# Side-chain substitutions in a minibinder against an Imperialibacter NUDIX protein

The target is a NUDIX domain-containing protein from Imperialibacter, possibly a single domain of it. Its binding site combines nonpolar strand and loop surfaces with clusters of charged side chains.

Target sequence: MWELNEEFQARLSDRLKAPLPGVDAQIRMSPTPINQERFAFKERPDAKAGAVLILFHPGTGGIHFPLIQRPEYPGAHSGQVSFPGGKYEKSDRDLLHTALREAEEEVGANPSEITVMGTMSELYIPASNFKVLPVIGISFSTPRFVPEEKEVAQILSADVGNLMKQEIAVKDMIVGPNIKIRSPFFTVEDRVVWGATAMMLGELLQILEDIR

The starting design, a 94-residue minibinder, meets this site through helices 1, 3 and 4.

Starting sequence: DEEFRKDVQKAVSKFVDDMDDARKKKDKKALKKAQDDYLKDLEKLKKKYKKDEKKQKYLGILEEIAKKNSKKGALSPIILADINDLALSSLPNQ

This is the structural model for those sequences.
């Protein structure tokens, strides 16, 4: 049973200060064939940066966090599921601010109600030289999410207990008439979650297992 | 093939930036310009690597994704970066 309380917060905080699972956890949710460059140990100081927010809050039956189903659009990645987040902007003090700013914009999450707990490992995206910092936050009250109408088709509520029980399944993702990508995935509210989001969830679920 | 990898990375990185700027401004003309500029960049690379069948396949995948995204789409930069990278991994390793 997952309960969002001070004990969970303390255990999560301590776990995030220890060595993170990192690429070993990310790679388990990577599509095949494995892109070795994504998981190579290498500093990338010239990469563009972005951040996402993983916002734990109380929800039905335990601990939840929001995911965004993006609008369906004919073409690649129609209806993609992602964490709230976006690219670093010059007005941001740091990537923690990036995550909070984008979450407020996209789902109406109030930064003053969020305690930032730490970060997970960056996820590198080689084709664009882009890295994503997952920021972990907690809200002890259940947020009233407001979807930004152009970028958010639906806000999904991911149940930590449900995700922790899922066995990894694999399927072909059709991203174009000539493009199939075989990938492991999670399911949230009957939506398929794969790609970068699933790789970040792979690390998150290992962290949650370590503090269970 | 470090030169090809860097050429592709430069083109995709610029595309992600241009699309994000246009998206934040809610400027449909800027979105179309970003798409058209990217397609032109890909065409230049297809000419540069004209005799390399494997590189042509990589560029073809990027072009296919770009053309499908040329409709009305306000993709976040993270999703746009991710799909292009994932689509390239669909080719077998050499």
């Amino acid at each position: 049973m997952w309960e969002l309380n001070e004990e969970f917060q303390a255990r999560l905080s301590d776990r995030l200060k220890a060595p993170l699972p990192g690429v070993d956890a990310q790679i388990r949710m990577s599509p095949t064939p494995i892109n070795q460059e994504r998981f190579a140990f290498k500093e990338r100081p010239d990469a563009k940066a972005g951040a996402v927010l993983i916002l734990f809050h109380p929800g039905t039956g335990g601990i939840h966090f929001p995911l965004i189903q993006r609008p369906e659009y004919p073409g690649a990645h129609s209806g993609q599921v992602s964490f709230p987040g976006g690219k670093y902007e010059k007005s941001d003090r740091d990537l923690l601010h990036t995550a909070l700013r984008e979450a407020e914009e996209e789902v109406g999450a109030n930064p003053s109600e969020i305690t930032v707990m730490g970060t997970m490992s960056e996820l590198y995206i080689p084709a664009s030289n882009f890295k994503v910092l997952p920021v972990i936050g907690i809200s002890f009250s259940t947020p009233r999410f407001v979807p930004e109408e152009k970028e958010v088709a639906q806000i999904l509520s991911a149940d930590v207990g449900n995700l922790m029980k899922q066995e990894i399944a694999v399927k072909d993702m059709i991203v174009g008439p000539n493009i199939k990508i075989r990938s492991p995935f999670f399911t949230v509210e009957d939506r398929v979650v794969w790609g970068a989001t699933a790789m970040m969830l792979g690390e998150l679920l290992q962290i949650l297992e370590d503090i269970r | 093939d470090e030169e090809f990898r860097k050429d592709v990375q430069k083109a995709v990185s610029k595309f992600v930036d241009d699309m994000d700027d246009a998206r934040k401004k809610k400027d449909k003309k800027a979105l179309k310009k970003a798409q058209d500029d990217y397609l032109k960049d890909l065409e230049k690379l297809k000419k540069k690597y004209k005799k390399d069948e494997k590189k042509q396949k990589y560029l073809g995948i990027l072009e296919e994704i770009a053309k499908k995204n040329s409709k009305k789409g306000a993709l976040s930069p993270i999703i746009l970066a991710d799909i292009n990278d994932l689509a390239l991994s669909s080719l077998p390793n050499q």

All structures and effects on binding are computed, reflecting how a model judges each predicted interface, and none is measured. Each mutant is made from and compared with the template, the best design so far. Residues belong to the binder unless marked as the target's.

## Helices 1 and 4

In D20Q+R23H+G73Y+I83L, the replaced Asp20 and Arg23 form salt bridges with target Lys87 and Glu151, respectively, Gly73 has no steady partner, and Ile83 rests on target Val175. The mutant ranks far lower. Gln20 and His23 keep their partners without the salt bridges, Tyr73 finds no lasting contact, and Leu83 leaves target Val175. Lost charge pairing and lost packing could both contribute.

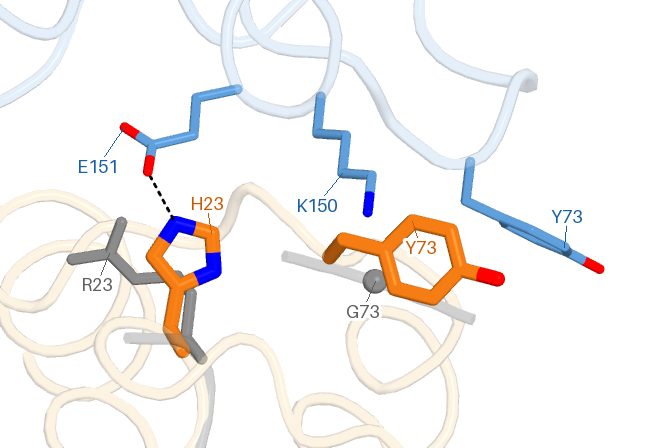
R23H and G73Y near target Tyr73, Lys150 and Glu151, with old side chains gray, new ones orange and target residues blue. Each close-up shows one of several predicted models, with close polar atoms joined by dashes; the text counts only contacts that most of the models share.

S90V replaces a helix 4 serine that grazes target Ile179, Lys180 and Ile181. Predicted affinity is about the same, and the template stays. Valine settles against both isoleucines, but this nonpolar contact apparently adds little.

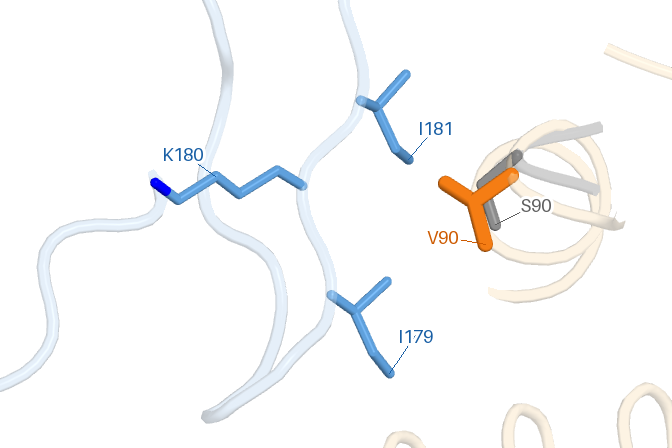
S90V beside target Ile179, Lys180 and Ile181.

R5G removes a helix 1 side chain in slight contact with target Glu37. The ranking hardly moves, so Arg5 is retained. Glycine has no steady partner, suggesting that the original contact matters little.

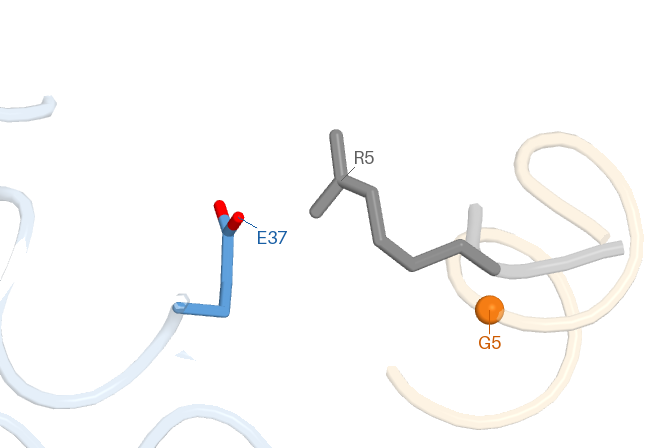
R5G near target Glu37.

V8E+I83V+D85L+L88F alters Val8 and Leu88, which both skim target Ala127, and Ile83, which meets target Val175. It also replaces Asp85, which pairs with target Arg38, lies against target Ile125 and hydrogen-bonds to the backbone of target Ala127. The set is predicted to destabilize the complex greatly. The binder cannot be placed reliably, so its new contacts are unknown; losing the polar bonds of Asp85 is one possible cause.

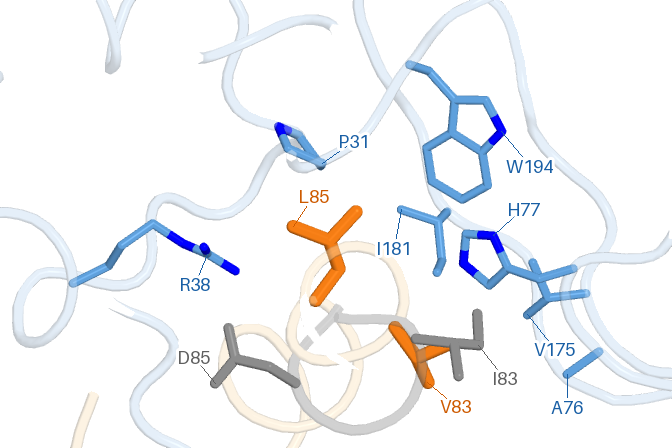
D85L and I83V laid onto the template's pose, near target Arg38, Val175 and Trp194.

D17Y exchanges a helix 1 aspartate that forms salt bridges with target Lys48 and Lys87. This mutant ranks higher and becomes the template. Tyr17 lies against both lysines, while Ile83 gains contact with target Trp194 and Ser89 hydrogen-bonds to target Asn35. A ring along the lysines' hydrocarbon stems may be worth more than salt bridges that compete with water.

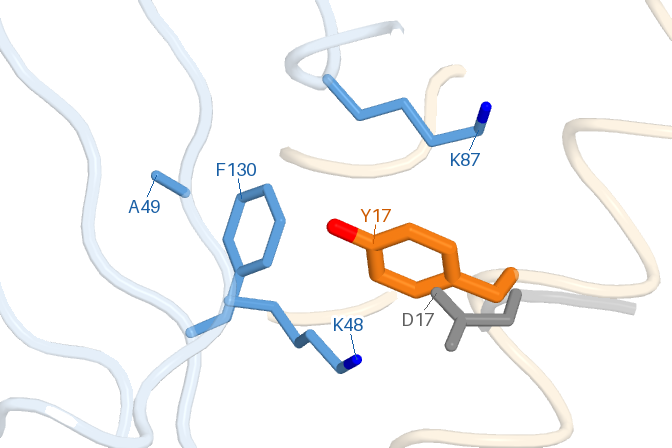
D17Y with target Lys48, Lys87 and Phe130.

## Helix 3, the adjoining loop and their neighbors

D20M+E64R replaces Asp20, paired with target Lys87 but near target Glu89, and Glu64, which lies along target Pro177 to Ile179 and bonds to the backbone of target Asn178. Predicted affinity is much lower. No trustworthy arrangement of the complex emerges, although removing two acids with polar partners is a plausible cause.

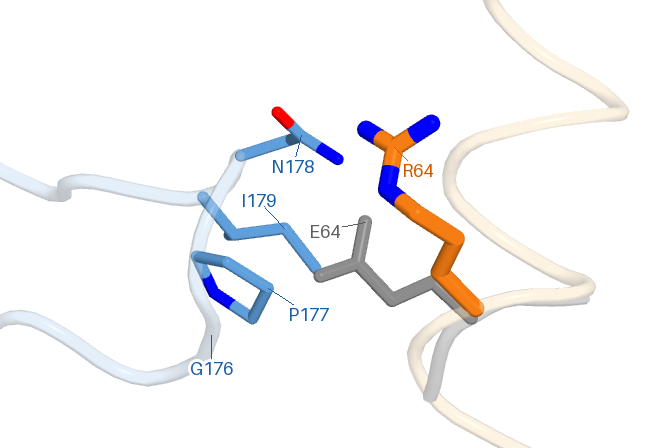
E64R laid onto the template's pose, beside target Pro177, Asn178 and Ile179.

K72Y changes a loop lysine that leans on target Tyr73. It is expected to hurt considerably. Tyrosine keeps that contact and Lys68 reaches target Pro177, but Glu64 loses its bond to target Asn178 and its contact with target Ile179, while Ile83 leaves target Val175. The ring may disturb the neighboring interface.

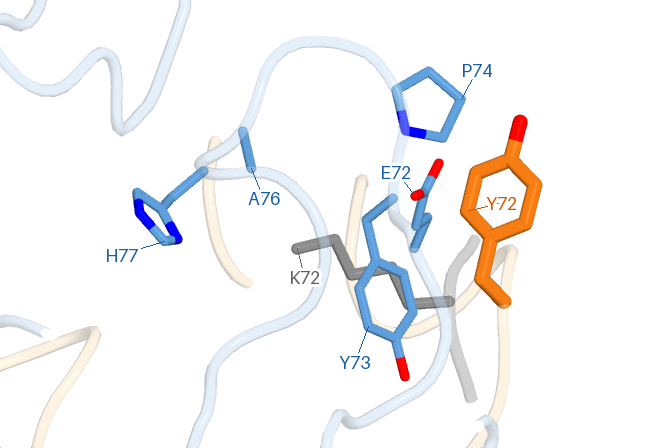
K72Y near target Tyr73, Pro74 and His77.

I83L alters the helix 4 isoleucine seated against target Val175 and Trp194. The mutant ranks far lower. Leucine only brushes target Gln80, and hydrogen bonds to target Asn178 and Asn35 disappear elsewhere. Since the two side chains are isomers, the fit probably depends on where they branch. This substitution may also account for some of the first mutant's decline.

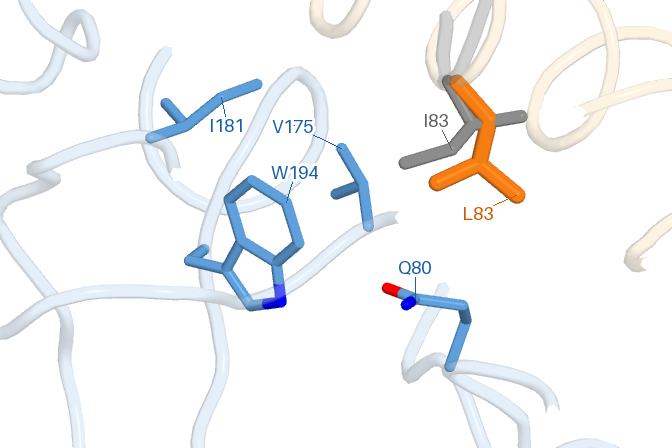
I83L among target Gln80, Val175, Ile181 and Trp194.

In K68F+L86I, the original Lys68 on helix 3 grazes target Gly75, Val175 and Gly176, and Leu86 on helix 4 contacts target Pro31 and Trp194. The pair is predicted to stabilize the complex and is carried forward. Phe68 fits against target His77, Val175, Gly176 and Pro177, while Ile86 keeps leucine's partners and adds target Ile181. Broader nonpolar packing is the likely benefit, though the two contributions cannot be separated.

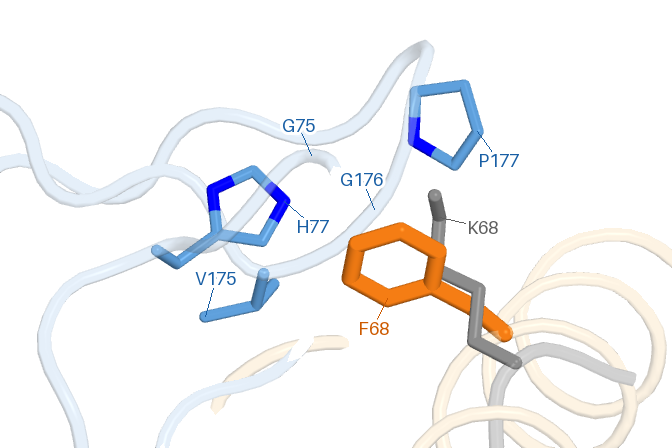
K68F with target His77, Val175, Gly176 and Pro177.

K72Y recurs on this template, where Lys72 touches target Tyr73 and Pro74 and hydrogen-bonds to the proline's backbone. Predicted affinity is lower. Tyr72 retains both neighbors without the bond. In both backgrounds, flexible lysine seems to suit this loop better than a rigid ring.

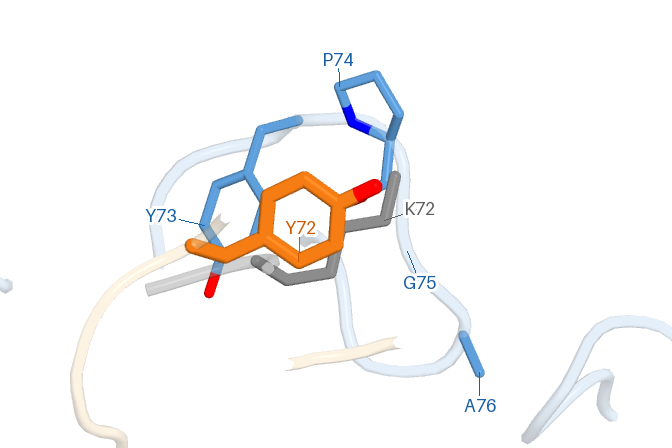
K72Y beside target Tyr73 and Pro74.

## The helix 4 face and the Arg23 contact

I86V shortens the side chain that meets target Pro31, Ile181 and Trp194. The mutant ranks lower. Valine reaches the same residues but, with one carbon fewer, probably fills the nonpolar space less completely.

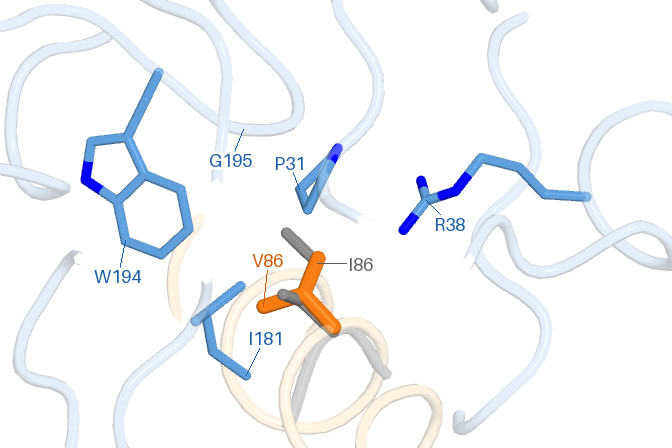
I86V among target Pro31, Ile181 and Trp194.

R23K replaces the helix 1 arginine paired with target Glu151. Predicted affinity is far lower. Lysine keeps the salt bridge, so the contacts do not explain the drop. Arginine's longer reach and forked hydrogen-bonding group may matter.

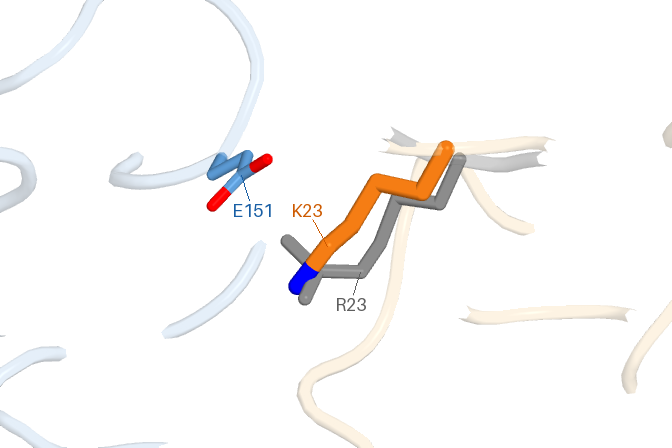
R23K facing target Glu151.

R5Q+I86S+A87I+S90V changes Arg5, here paired with target Glu37, and Ile86, against target Pro31, Ile181 and Trp194. Ala87 and Ser90 make only glancing contacts, including target Ile179 and Ile181. The combination is expected to hurt. The binder shifts, bringing Gln5 to target Phe41 and Val90 to target Phe39 and Ala40. Ile87 engages target Val175, Ile179 and Ile181, but Ser86 keeps only target Pro31. The added packing may not repay the loss at position 86.

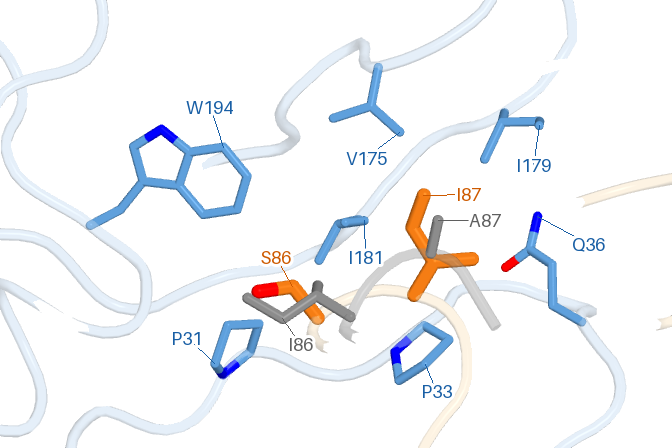
I86S and A87I near target Pro31, Val175, Ile179, Ile181 and Trp194.

A81D replaces a helix 4 alanine lying against target Ile125. It is predicted to destabilize the complex strongly. Asp81 adds a hydrogen bond to target Ser128, but Pro77 and Ile78 lose target Lys87 and Gly86, respectively. Placing a larger, charged group against a nonpolar surface probably costs more than the bond returns.

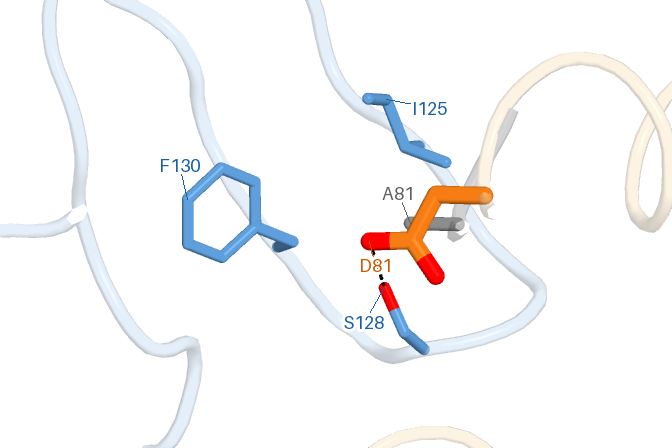
A81D with target Ile125, Ser128 and Phe130.

## Contacts across helices 1, 3 and 4

In K6E+Y17D+N69Y+I79F, Lys6 and Asn69 start without steady partners, Tyr17 touches target Lys48, Lys87 and Phe130, and Ile79 meets target Arg70, Gln80 and Ser82. The mutant ranks higher, and all four substitutions enter the template. Glu6 reaches target Arg44, Asp17 restores its salt bridges, and Phe79 retains only target Gln80. Tyr69 contacts target Tyr73 and hydrogen-bonds to the backbone of target Val175, while Arg5 and Val8 gain target Phe41. Engaging previously idle positions may explain the gain, but no single substitution can be credited.

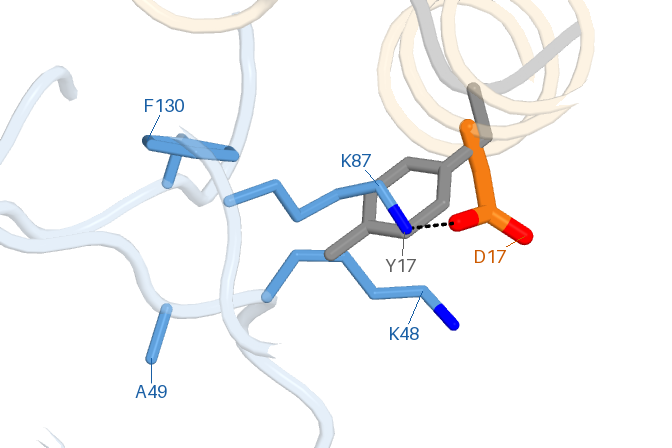
Y17D with target Lys48, Lys87 and Phe130.

R5L+E6R+F68D+S89V alters Arg5, on target Ala40 and Phe41; Glu6, on target Arg44; Phe68, on target Ala76, Gly176 and Pro177; and Ser89, which skims target Thr32 and Ile181. Predicted affinity is lower. Leu5 meets target Phe39 and Phe41, and Arg6 pairs with target Asp46 but sits near the like charge of target Arg44. Asp68 and Val89 make only faint contacts, and Tyr69 loses its hydrogen bond. Lost aromatic packing and charge repulsion are both plausible causes.

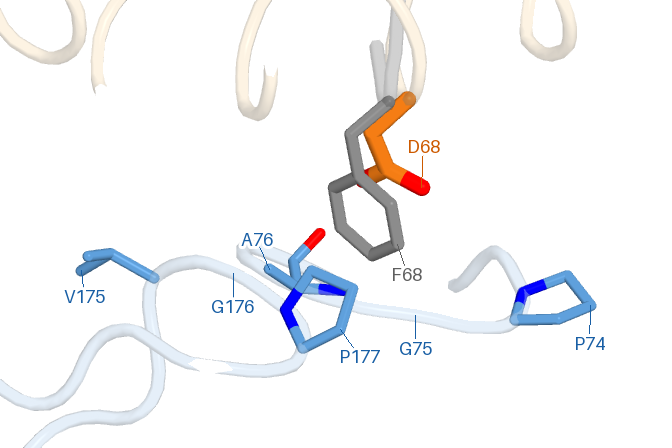
F68D near target Ala76, Gly176 and Pro177.

F79Y+D85E modifies Phe79, against target Gln80, and Asp85, which contacts target Ile125 and bonds to the backbone of target Ala127. Together they are expected to hurt. Those contacts persist and Glu85 adds target Asn35 and Pro126, yet helix 1 loses contacts with target Ala40 and Phe41. The larger side chains may nudge the binder away from that loop.

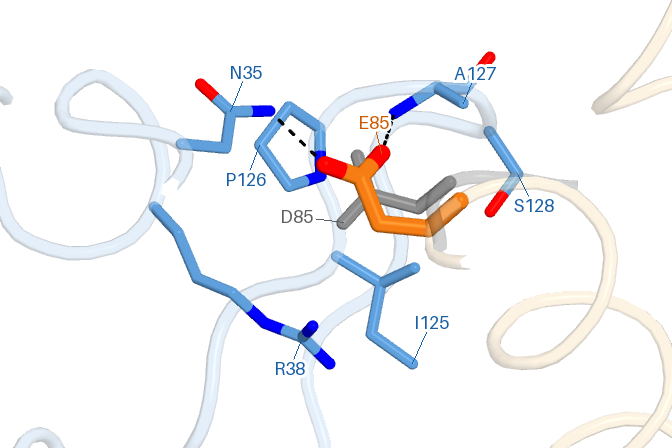
D85E among target Asn35, Ile125, Pro126 and Ala127.

D17A removes the carboxylate paired with target Lys48 and Lys87. The ranking is essentially unchanged, and the template keeps Asp17. Alanine scarcely reaches either lysine, while Lys54 gains a salt bridge with target Glu37. As with D17Y, the result suggests that the Asp17 salt bridges contribute little.

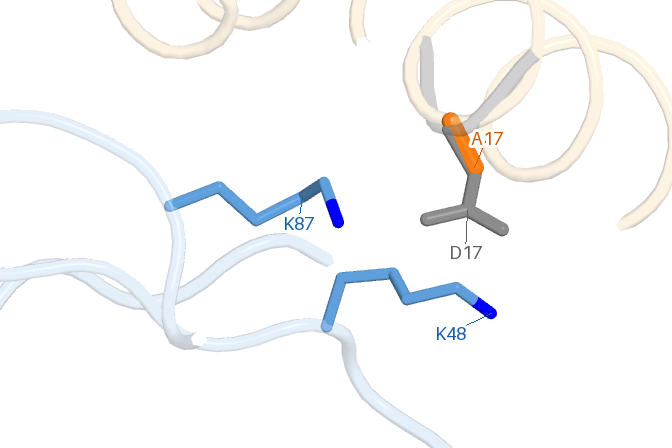
D17A beside target Lys48 and Lys87.

## The whole interface

The best design carries K6E+K68F+N69Y+I79F+L86I, with position 17 back to aspartate. It ranks far higher than the starting design, and its interface is predicted with confidence.

Final sequence: DEEFREDVQKAVSKFVDDMDDARKKKDKKALKKAQDDYLKDLEKLKKKYKKDEKKQKYLGILEEIAKFYSKKGALSPIFLADINDIALSSLPNQ

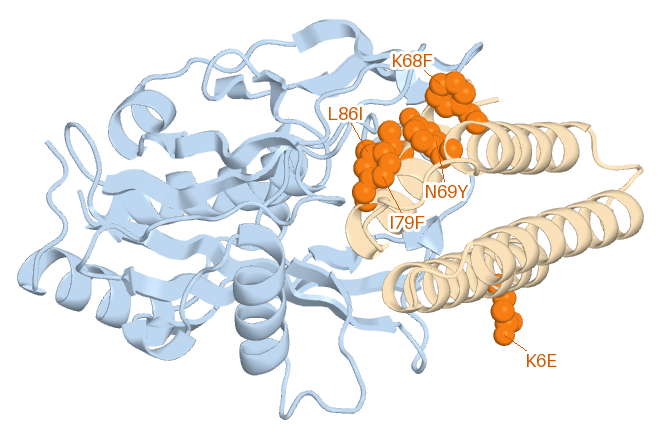
The final complex, with the target pale blue, the binder pale orange and side chains that differ from the start as orange spheres.

The predictions favor a closely fitted nonpolar face on helix 4: isoleucine at 83 against target Val175, isoleucine at 86 against target Pro31, Ile181 and Trp194, and a small, uncharged residue at 81. They also favor arginine at 23 opposite target Glu151 and lysine at 72 beside target Tyr73.

With support only from combined substitutions, they favor aromatic rings at 68 and 69 along target Val175 to Pro177, glutamate at 6 near target Arg44, and retention of Asp20, Glu64 and Asp85. Positions 5, 17 and 90 appear more tolerant.

The predictions argue against placing aspartate at 81 or tyrosine at 72, and against assuming that similar side chains are interchangeable: I83L, I86V and R23K each preserve chemical class yet lower predicted affinity.